# Side-chain swaps in a nanobody against a bacterial eL8/eL30/eS12/Gadd45 domain protein

Target sequence: MSNRTRRRLRLRPTLPSTKRSRVKAKRRAETLRLLGLARRAGAVAPGTDAARRSVRRGEARLVLMAGDASGVQLDKIRKELKKRPIPQAILGDRATLGAAIGKAPLAAVAVTDESFATRLLQDLEHEIEVASDVEGQR

Starting nanobody sequence: QVQLQESGGGLVEAGGSLRLSCLGSGLISDFLFIGWFRQAPGKEREFVASIKIRSGSTNYADSVKGRFTISRDNAKNTVYLQMSSLKPEDTAVYYCAGYGPKFGVVWGQGTQVTVSS

Here is the predicted structure of the unmutated complex.
Amino acid sequence: MSNRTRRRLRLRPTLPSTKRSRVKAKRRAETLRLLGLARRAGAVAPGTDAARRSVRRGEARLVLMAGDASGVQLDKIRKELKKRPIPQAILGDRATLGAAIGKAPLAAVAVTDESFATRLLQDLEHEIEVASDVEGQR
Amino acid sequence: QVQLQESGGGLVEAGGSLRLSCLGSGLISDFLFIGWFRQAPGKEREFVASIKIRSGSTNYADSVKGRFTISRDNAKNTVYLQMSSLKPEDTAVYYCAGYGPKFGVVWGQGTQVTVSS
């Protein structure tokens, strides 16, 4: 019994959360990792200006926004998204979104590749919105 | 390659009802979602309603909640917009549009809805 002293790690899985909360957190982490892969493959337009341009050019397949981005930071890209059925979702905050793609904090990122967008959309299915203002913090 | 085609627009009195249809040339199950947008004269195009094809989950603009219902019929390869309690402010060209990751955005041609007072 004493040879199994790793029990402290196993004995402290008591951070309580609902099953739904834990599944959501795990899925978010996996989605952020996939976004990092997309960046390394050249399949993202990072930042609000680049994402907005990719939407206007018809290149964007998915737009991801930080949950703590202000309306001012997102106004120009939201203006473009209101007119188009391009899927959009909140993913993390500015710090986590930037870190996922090796950058400083970012308010928005566009995914421009079909294969990566397909995989990301599968991970985000409950959070996908179209042509509406995606609620961040106010 | 994939196309969407609207039908069912027309003239209706305020308080009346219309049902719009959106027929896909390919299977609507290939879309992640299909929805309706509308554009009134002199205004920007705006979102009305959407349905996620796999789950059936719906979303509505605040201006139409409780009056409009979006639905799908996979057997008929069609998405519907049931409009009830119509107001003159609902007058617009209504567009069906959808998204699939393999083909991107698809728009229909639009159908006119006119609500007289």

The target was a bacterial protein containing a ribosomal protein eL8/eL30/eS12/Gadd45 domain. All structures were predicted, and each swap's effect was computed from the modelled interface rather than measured. Residues are numbered sequentially along each chain, not by an antibody scheme.

The site took in the target's K83–P87 stretch, R61 on a strand, a helix bearing T118, L121 and E125, and the I128–A131 loop. The starting nanobody surrounded target P85 with F37, A97, V105 and W107. Its CDR3 laid Y99 against target R61, P87 and L121, while CDR1 and CDR2 reached the helix and the loop beyond it.

## Round 1: S50L/N59H

S50L/N59H may have made the nanobody more potent than the starting design, according to the prediction. In CDR2, S50 had only grazed target V130, whereas leucine packed against it, a natural pairing of aliphatic side chains. N59 had brushed target E129 and S132, and histidine settled on G136. Either swap could have supplied the gain, and the pair became the current lead.

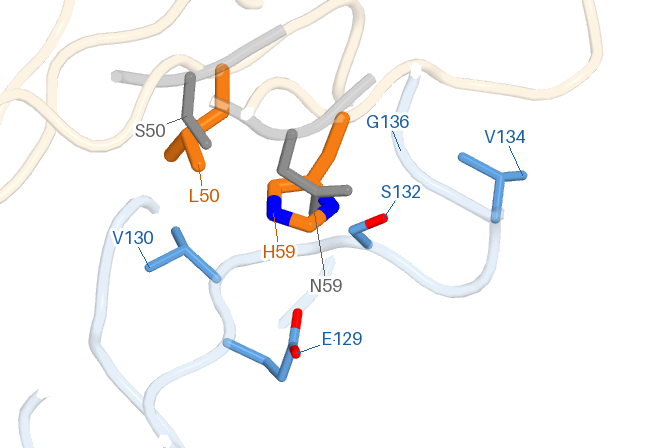
S50L and N59H near target E129, V130, S132 and G136, with old side chains gray, new ones orange and target residues blue. These views use one predicted model apiece and draw its polar contacts as dashes; the text counts only contacts that most of the models share.

## Round 2: L50S/P101S

L50S/P101S was predicted to be strongly affinity-reducing. Binder L50 had rested on target V130, and P101 on target T118, but the variant could not be placed reliably. Serine offers less nonpolar surface at both positions and may have loosened CDR3. Neither swap was kept.

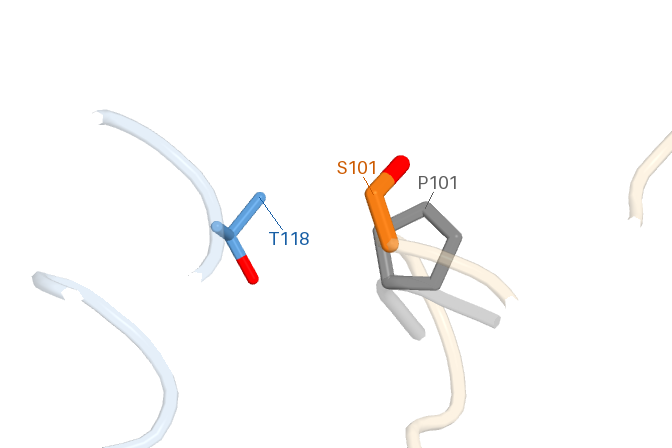
P101S beside target T118.

## Round 3: P101M/V105P

Computationally, the nanobody carrying P101M/V105P bound more favorably than the current lead. Where P101 had packed only on target T118, methionine stretched across T118, L121 and Q122, with a backbone hydrogen bond to T118. A long, flexible side chain plausibly suited that helix face. Position 105 traded target P85 for R61 and I86, and proline may also have stiffened CDR3. Elsewhere, binder F47 gained a backbone hydrogen bond with target K82, while F37 left target A131. Both swaps were carried forward, their separate shares unknown.

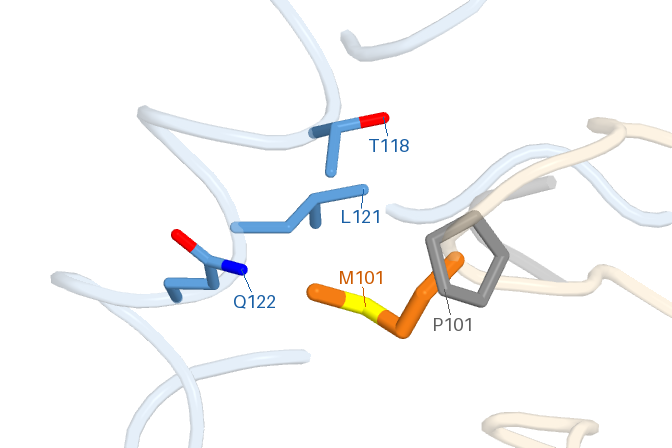
P101M with target T118, L121 and Q122.

## Round 4: R54Q/G104Y

Versus the current lead, R54Q/G104Y was modelled as much the weaker binder, and was dropped. Binder R54 had formed a salt bridge with target E125, and G104 a backbone hydrogen bond to target E114. No convincing pose emerged, but glutamine lacks the charge for that bridge, and tyrosine may have crowded a close backbone approach.

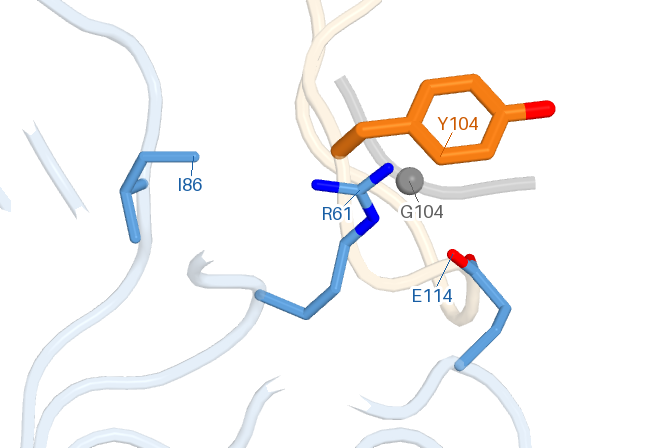
G104Y laid onto the earlier pose, near target R61, I86 and E114.

## Round 5: H59S/G98I

With H59S/G98I, predicted binding fell steeply, and the lead stood. Binder H59 by then only skimmed target S132, as G98 did target P85, so lost contacts hardly explain why the variant found no dependable pose. A branched side chain replacing glycine might have distorted the base of CDR3.

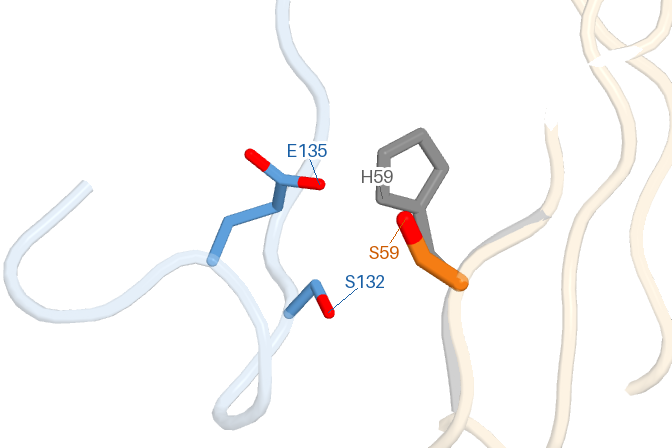
H59S superimposed on the earlier pose, beside target S132 and E135.

## Round 6: K52Q/M101H

K52Q/M101H was expected to leave the nanobody far less potent than the current lead, and was discarded. Binder K52 had donated a hydrogen bond to the backbone of target I128, and M101 had lain along the helix. With the new pose uncertain, one can only infer that glutamine fell short or that a rigid, polar imidazole fitted the helix poorly.

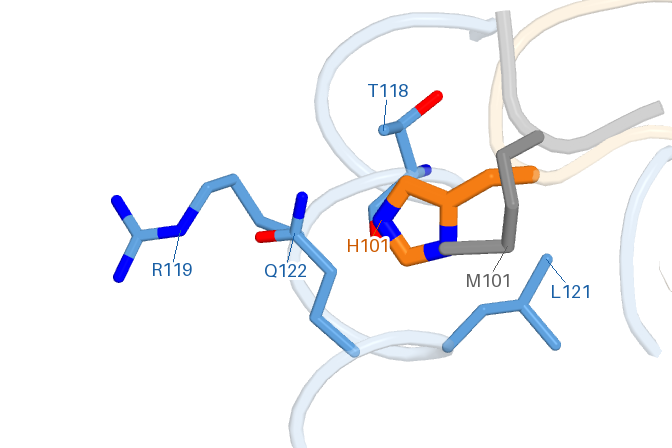
M101H laid onto the earlier pose, with target T118, R119, L121 and Q122.

## Round 7: K52R/G98L

K52R/G98L came out of the calculation as severely affinity-reducing, so the lead was unchanged. There was no trustworthy pose. Arginine kept the charge of K52, but might not have matched its geometry at the target's I128 backbone. This was also the second losing pair to add bulk at binder G98, beside target P85, although neither isolated that change.

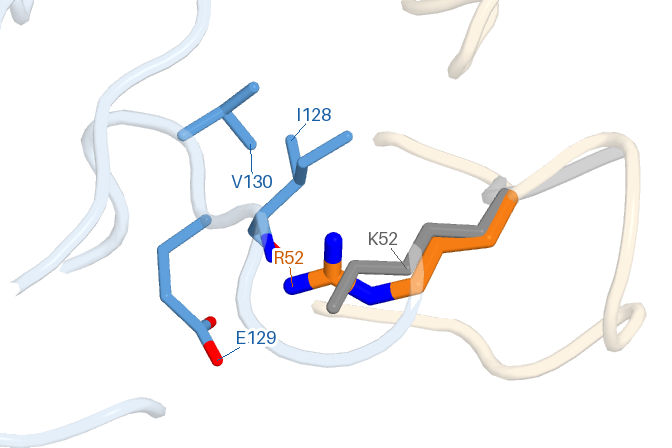
K52R overlaid on the earlier pose, near target I128, E129 and V130.

## Round 8: H59N

In the model, the nanobody carrying H59N bound better than the current lead. Histidine had made glancing contact with target S132, and the restored asparagine touched V130 and A131 just as lightly, so the contacts do not explain the gain. The swap was kept. It also suggested that histidine had not been the helpful half of round 1, though the background had since changed.

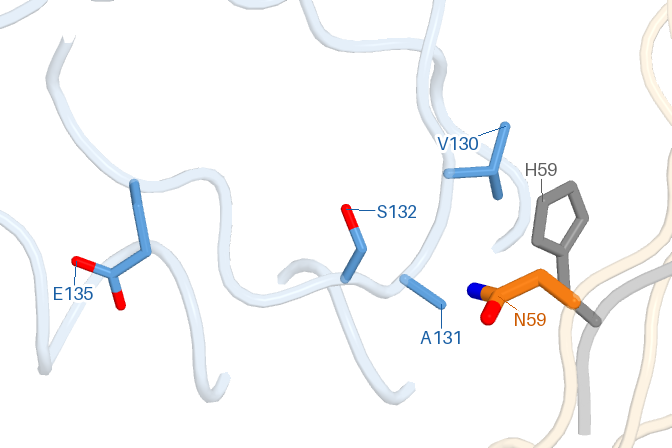
H59N among target V130, A131, S132 and E135.

## Round 9: A97W/P105S

Against the current lead, A97W/P105S was predicted to be a far weaker binder, and was set aside. Binder A97 had sat on target P85, and P105 on target R61 and I86. The variant had no well-defined pose. Tryptophan may have overfilled the crowded space around P85, while serine gave up proline's ring and rigidity.

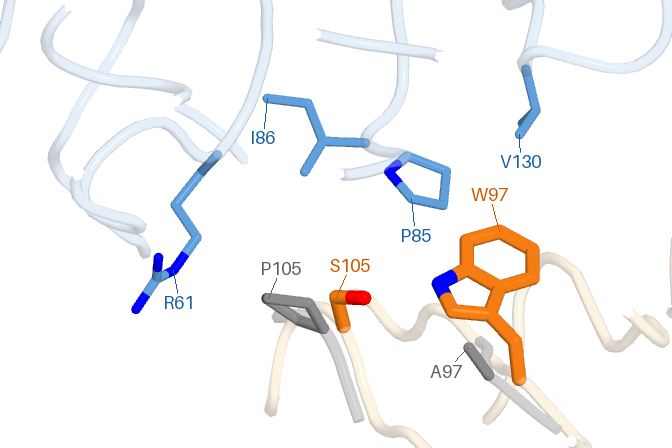
A97W and P105S with target R61, P85, I86 and V130.

## Round 10: L32M/L50S

With L32M/L50S, computed binding went up. In CDR1, L32 had scarcely reached target L121, whereas methionine packed on both L121 and I128. Binder F33 also gained packing on target I128, as did F37 and F47 on target K82. Serine at 50 surrendered most of the contact with target V130, so leucine was dispensable here. Methionine's longer reach is the tempting explanation, but it was never tested alone. Both swaps entered the lead.

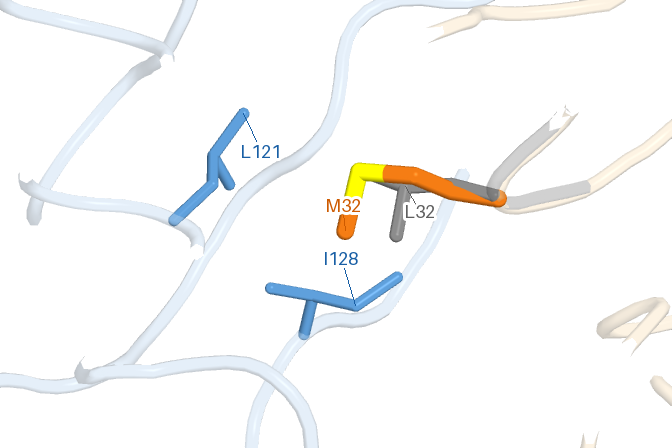
L32M beside target L121 and I128.

## Round 11: N59D/P105A

N59D/P105A may have rendered the nanobody far less potent, judging by the model, and was not kept. In the current lead, N59 hydrogen-bonded to the backbone of target V130. Aspartate, which lacks the amide donor and brings negative charge near an acidic loop, held no stable contact. Alanine lost proline's packing on target R61 and I86 and merely grazed P85. Three other contacts went too: binder K52's salt bridge to E129, Y99's packing on R61 and M101's hydrogen bond to T118.

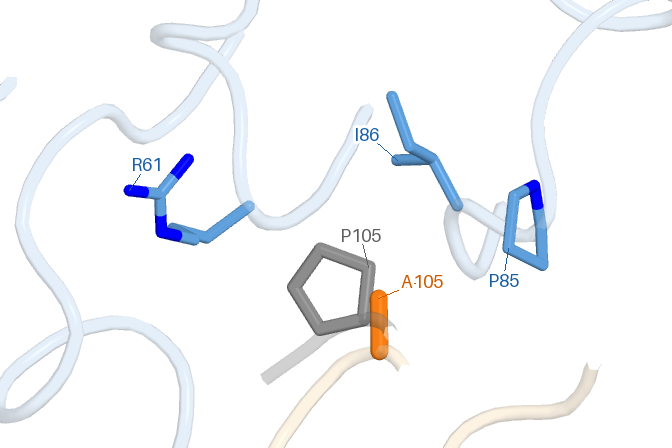
P105A near target R61, P85 and I86.

## Round 12: M101S/G104S

The prediction marked M101S/G104S as sharply affinity-reducing, and the lead stayed. S101 kept none of methionine's steady contacts with the target helix, presumably being too short and polar. S104 lost glycine's backbone hydrogen bond to target E114, only brushing that residue and R61. Binder M32 also came off target I128, and P105 off R61 and I86, suggesting a wider loosening.

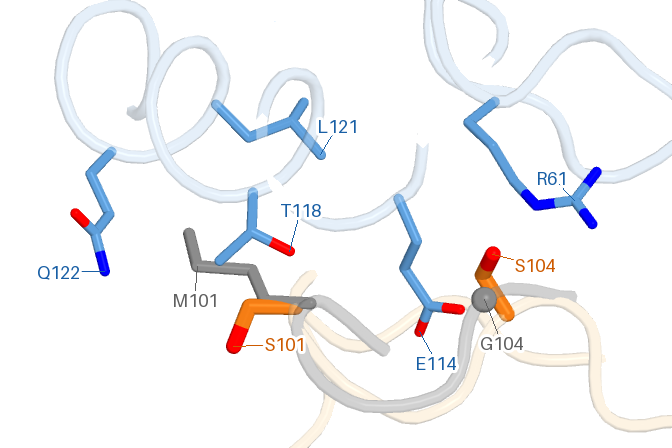
M101S and G104S with target R61, E114, T118, L121 and Q122.

## Round 13: R54Y/G104N

Computationally, R54Y/G104N bound much less favorably than the current lead, and went no further. No credible pose was found. Tyrosine could not replace R54's charge pairing with target E125, and asparagine may have hindered the backbone's approach to target E114. All three replacements of G104 had accompanied large losses, though always alongside another swap.

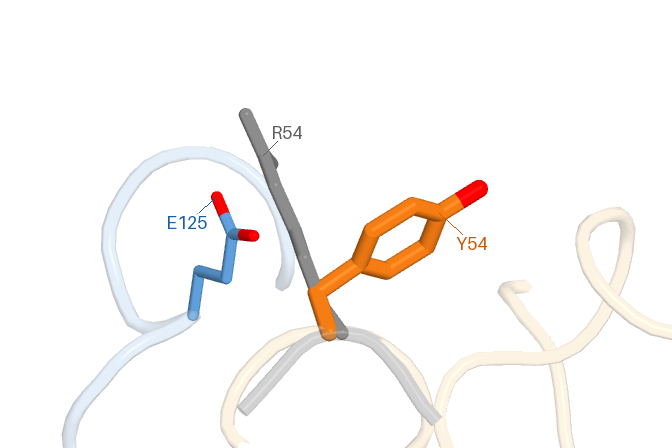
R54Y laid onto the earlier pose, beside target E125.

## Round 14: Y99M/F103W

Versus the current lead, Y99M/F103W was much the weaker binder in the prediction, and was rejected. Binder Y99 had hydrogen-bonded to the backbone of target R61 and packed on R61, P87 and L121, while F103 had hardly met target E114. The variant adopted a different pose, with M99 on target L34, S115, F116 and R119, and W103 making a backbone hydrogen bond to R119. Losing tyrosine's ring and hydroxyl may have removed an anchor for the original orientation.

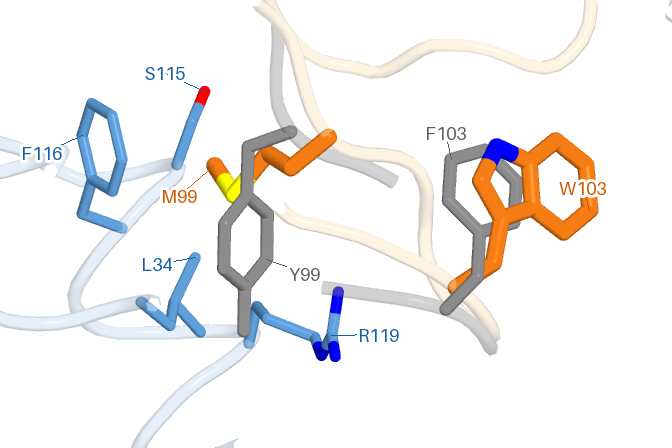
Y99M and F103W with target L34, S115, F116 and R119, the old binder laid onto the new pose.

## Round 15: R54K/M101P

With R54K/M101P, modelled binding went down, and the lead was retained. Lysine preserved the salt bridge to target E125. Proline kept the hydrogen bond and packing at target T118 but no longer covered L121 or Q122, and binder F33 lost its packing on target I128. Reduced helix coverage seems the likelier cause, though lysine may have contributed.

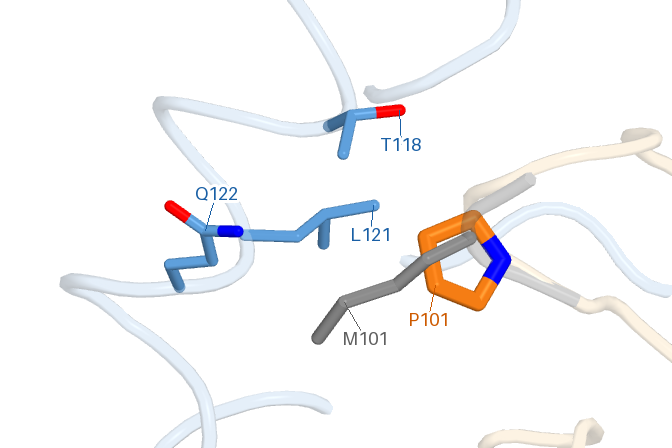
M101P against target T118, L121 and Q122.

## The resulting design: L32M/P101M/V105P

The best design was the lead from round 10, predicted with a confident interface to bind far better than the start. Positions 50 and 59 had returned to their original residues, leaving three net swaps.

Final sequence: QVQLQESGGGLVEAGGSLRLSCLGSGLISDFMFIGWFRQAPGKEREFVASIKIRSGSTNYADSVKGRFTISRDNAKNTVYLQMSSLKPEDTAVYYCAGYGMKFGPVWGQGTQVTVSS

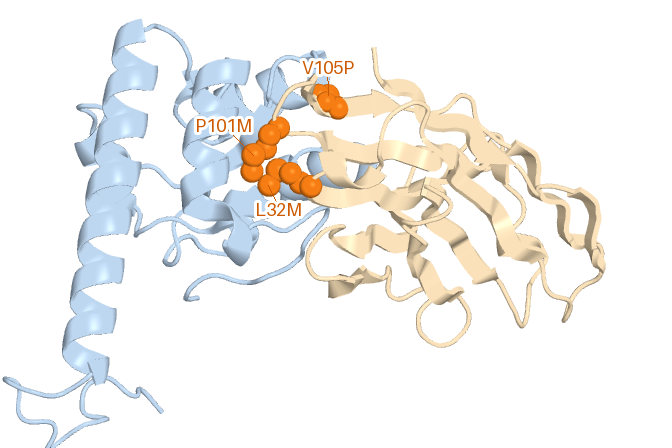
The final complex, with the target pale blue, the binder pale orange and the L32M, P101M and V105P side chains as orange spheres.

## What this target wants

The predictions favored long, flexible, nonpolar side chains along the target helix: binder M101 across T118, L121 and Q122, and M32 between L121 and I128. Around target P85 they favored the binder's aromatic F33, F37 and W107 with a small A97. Next to these, Y99 supplied a ring and a hydrogen bond at target R61, and P105 packed on target R61 and I86.

The favored polar contacts paired binder K52 and R54 with the target's acidic E129 and E125, and binder E44 with target K83. A neutral asparagine at 59 suited the backbone of target V130, while position 50 could stay small.

The predictions argued against enlarging binder A97, G98 or G104, removing the positive charge at 52 or 54, placing an acid at 59, replacing Y99 or P105, and putting short or polar residues at 101. Each of these cautions came from paired swaps, so the blame on any one position remains an inference.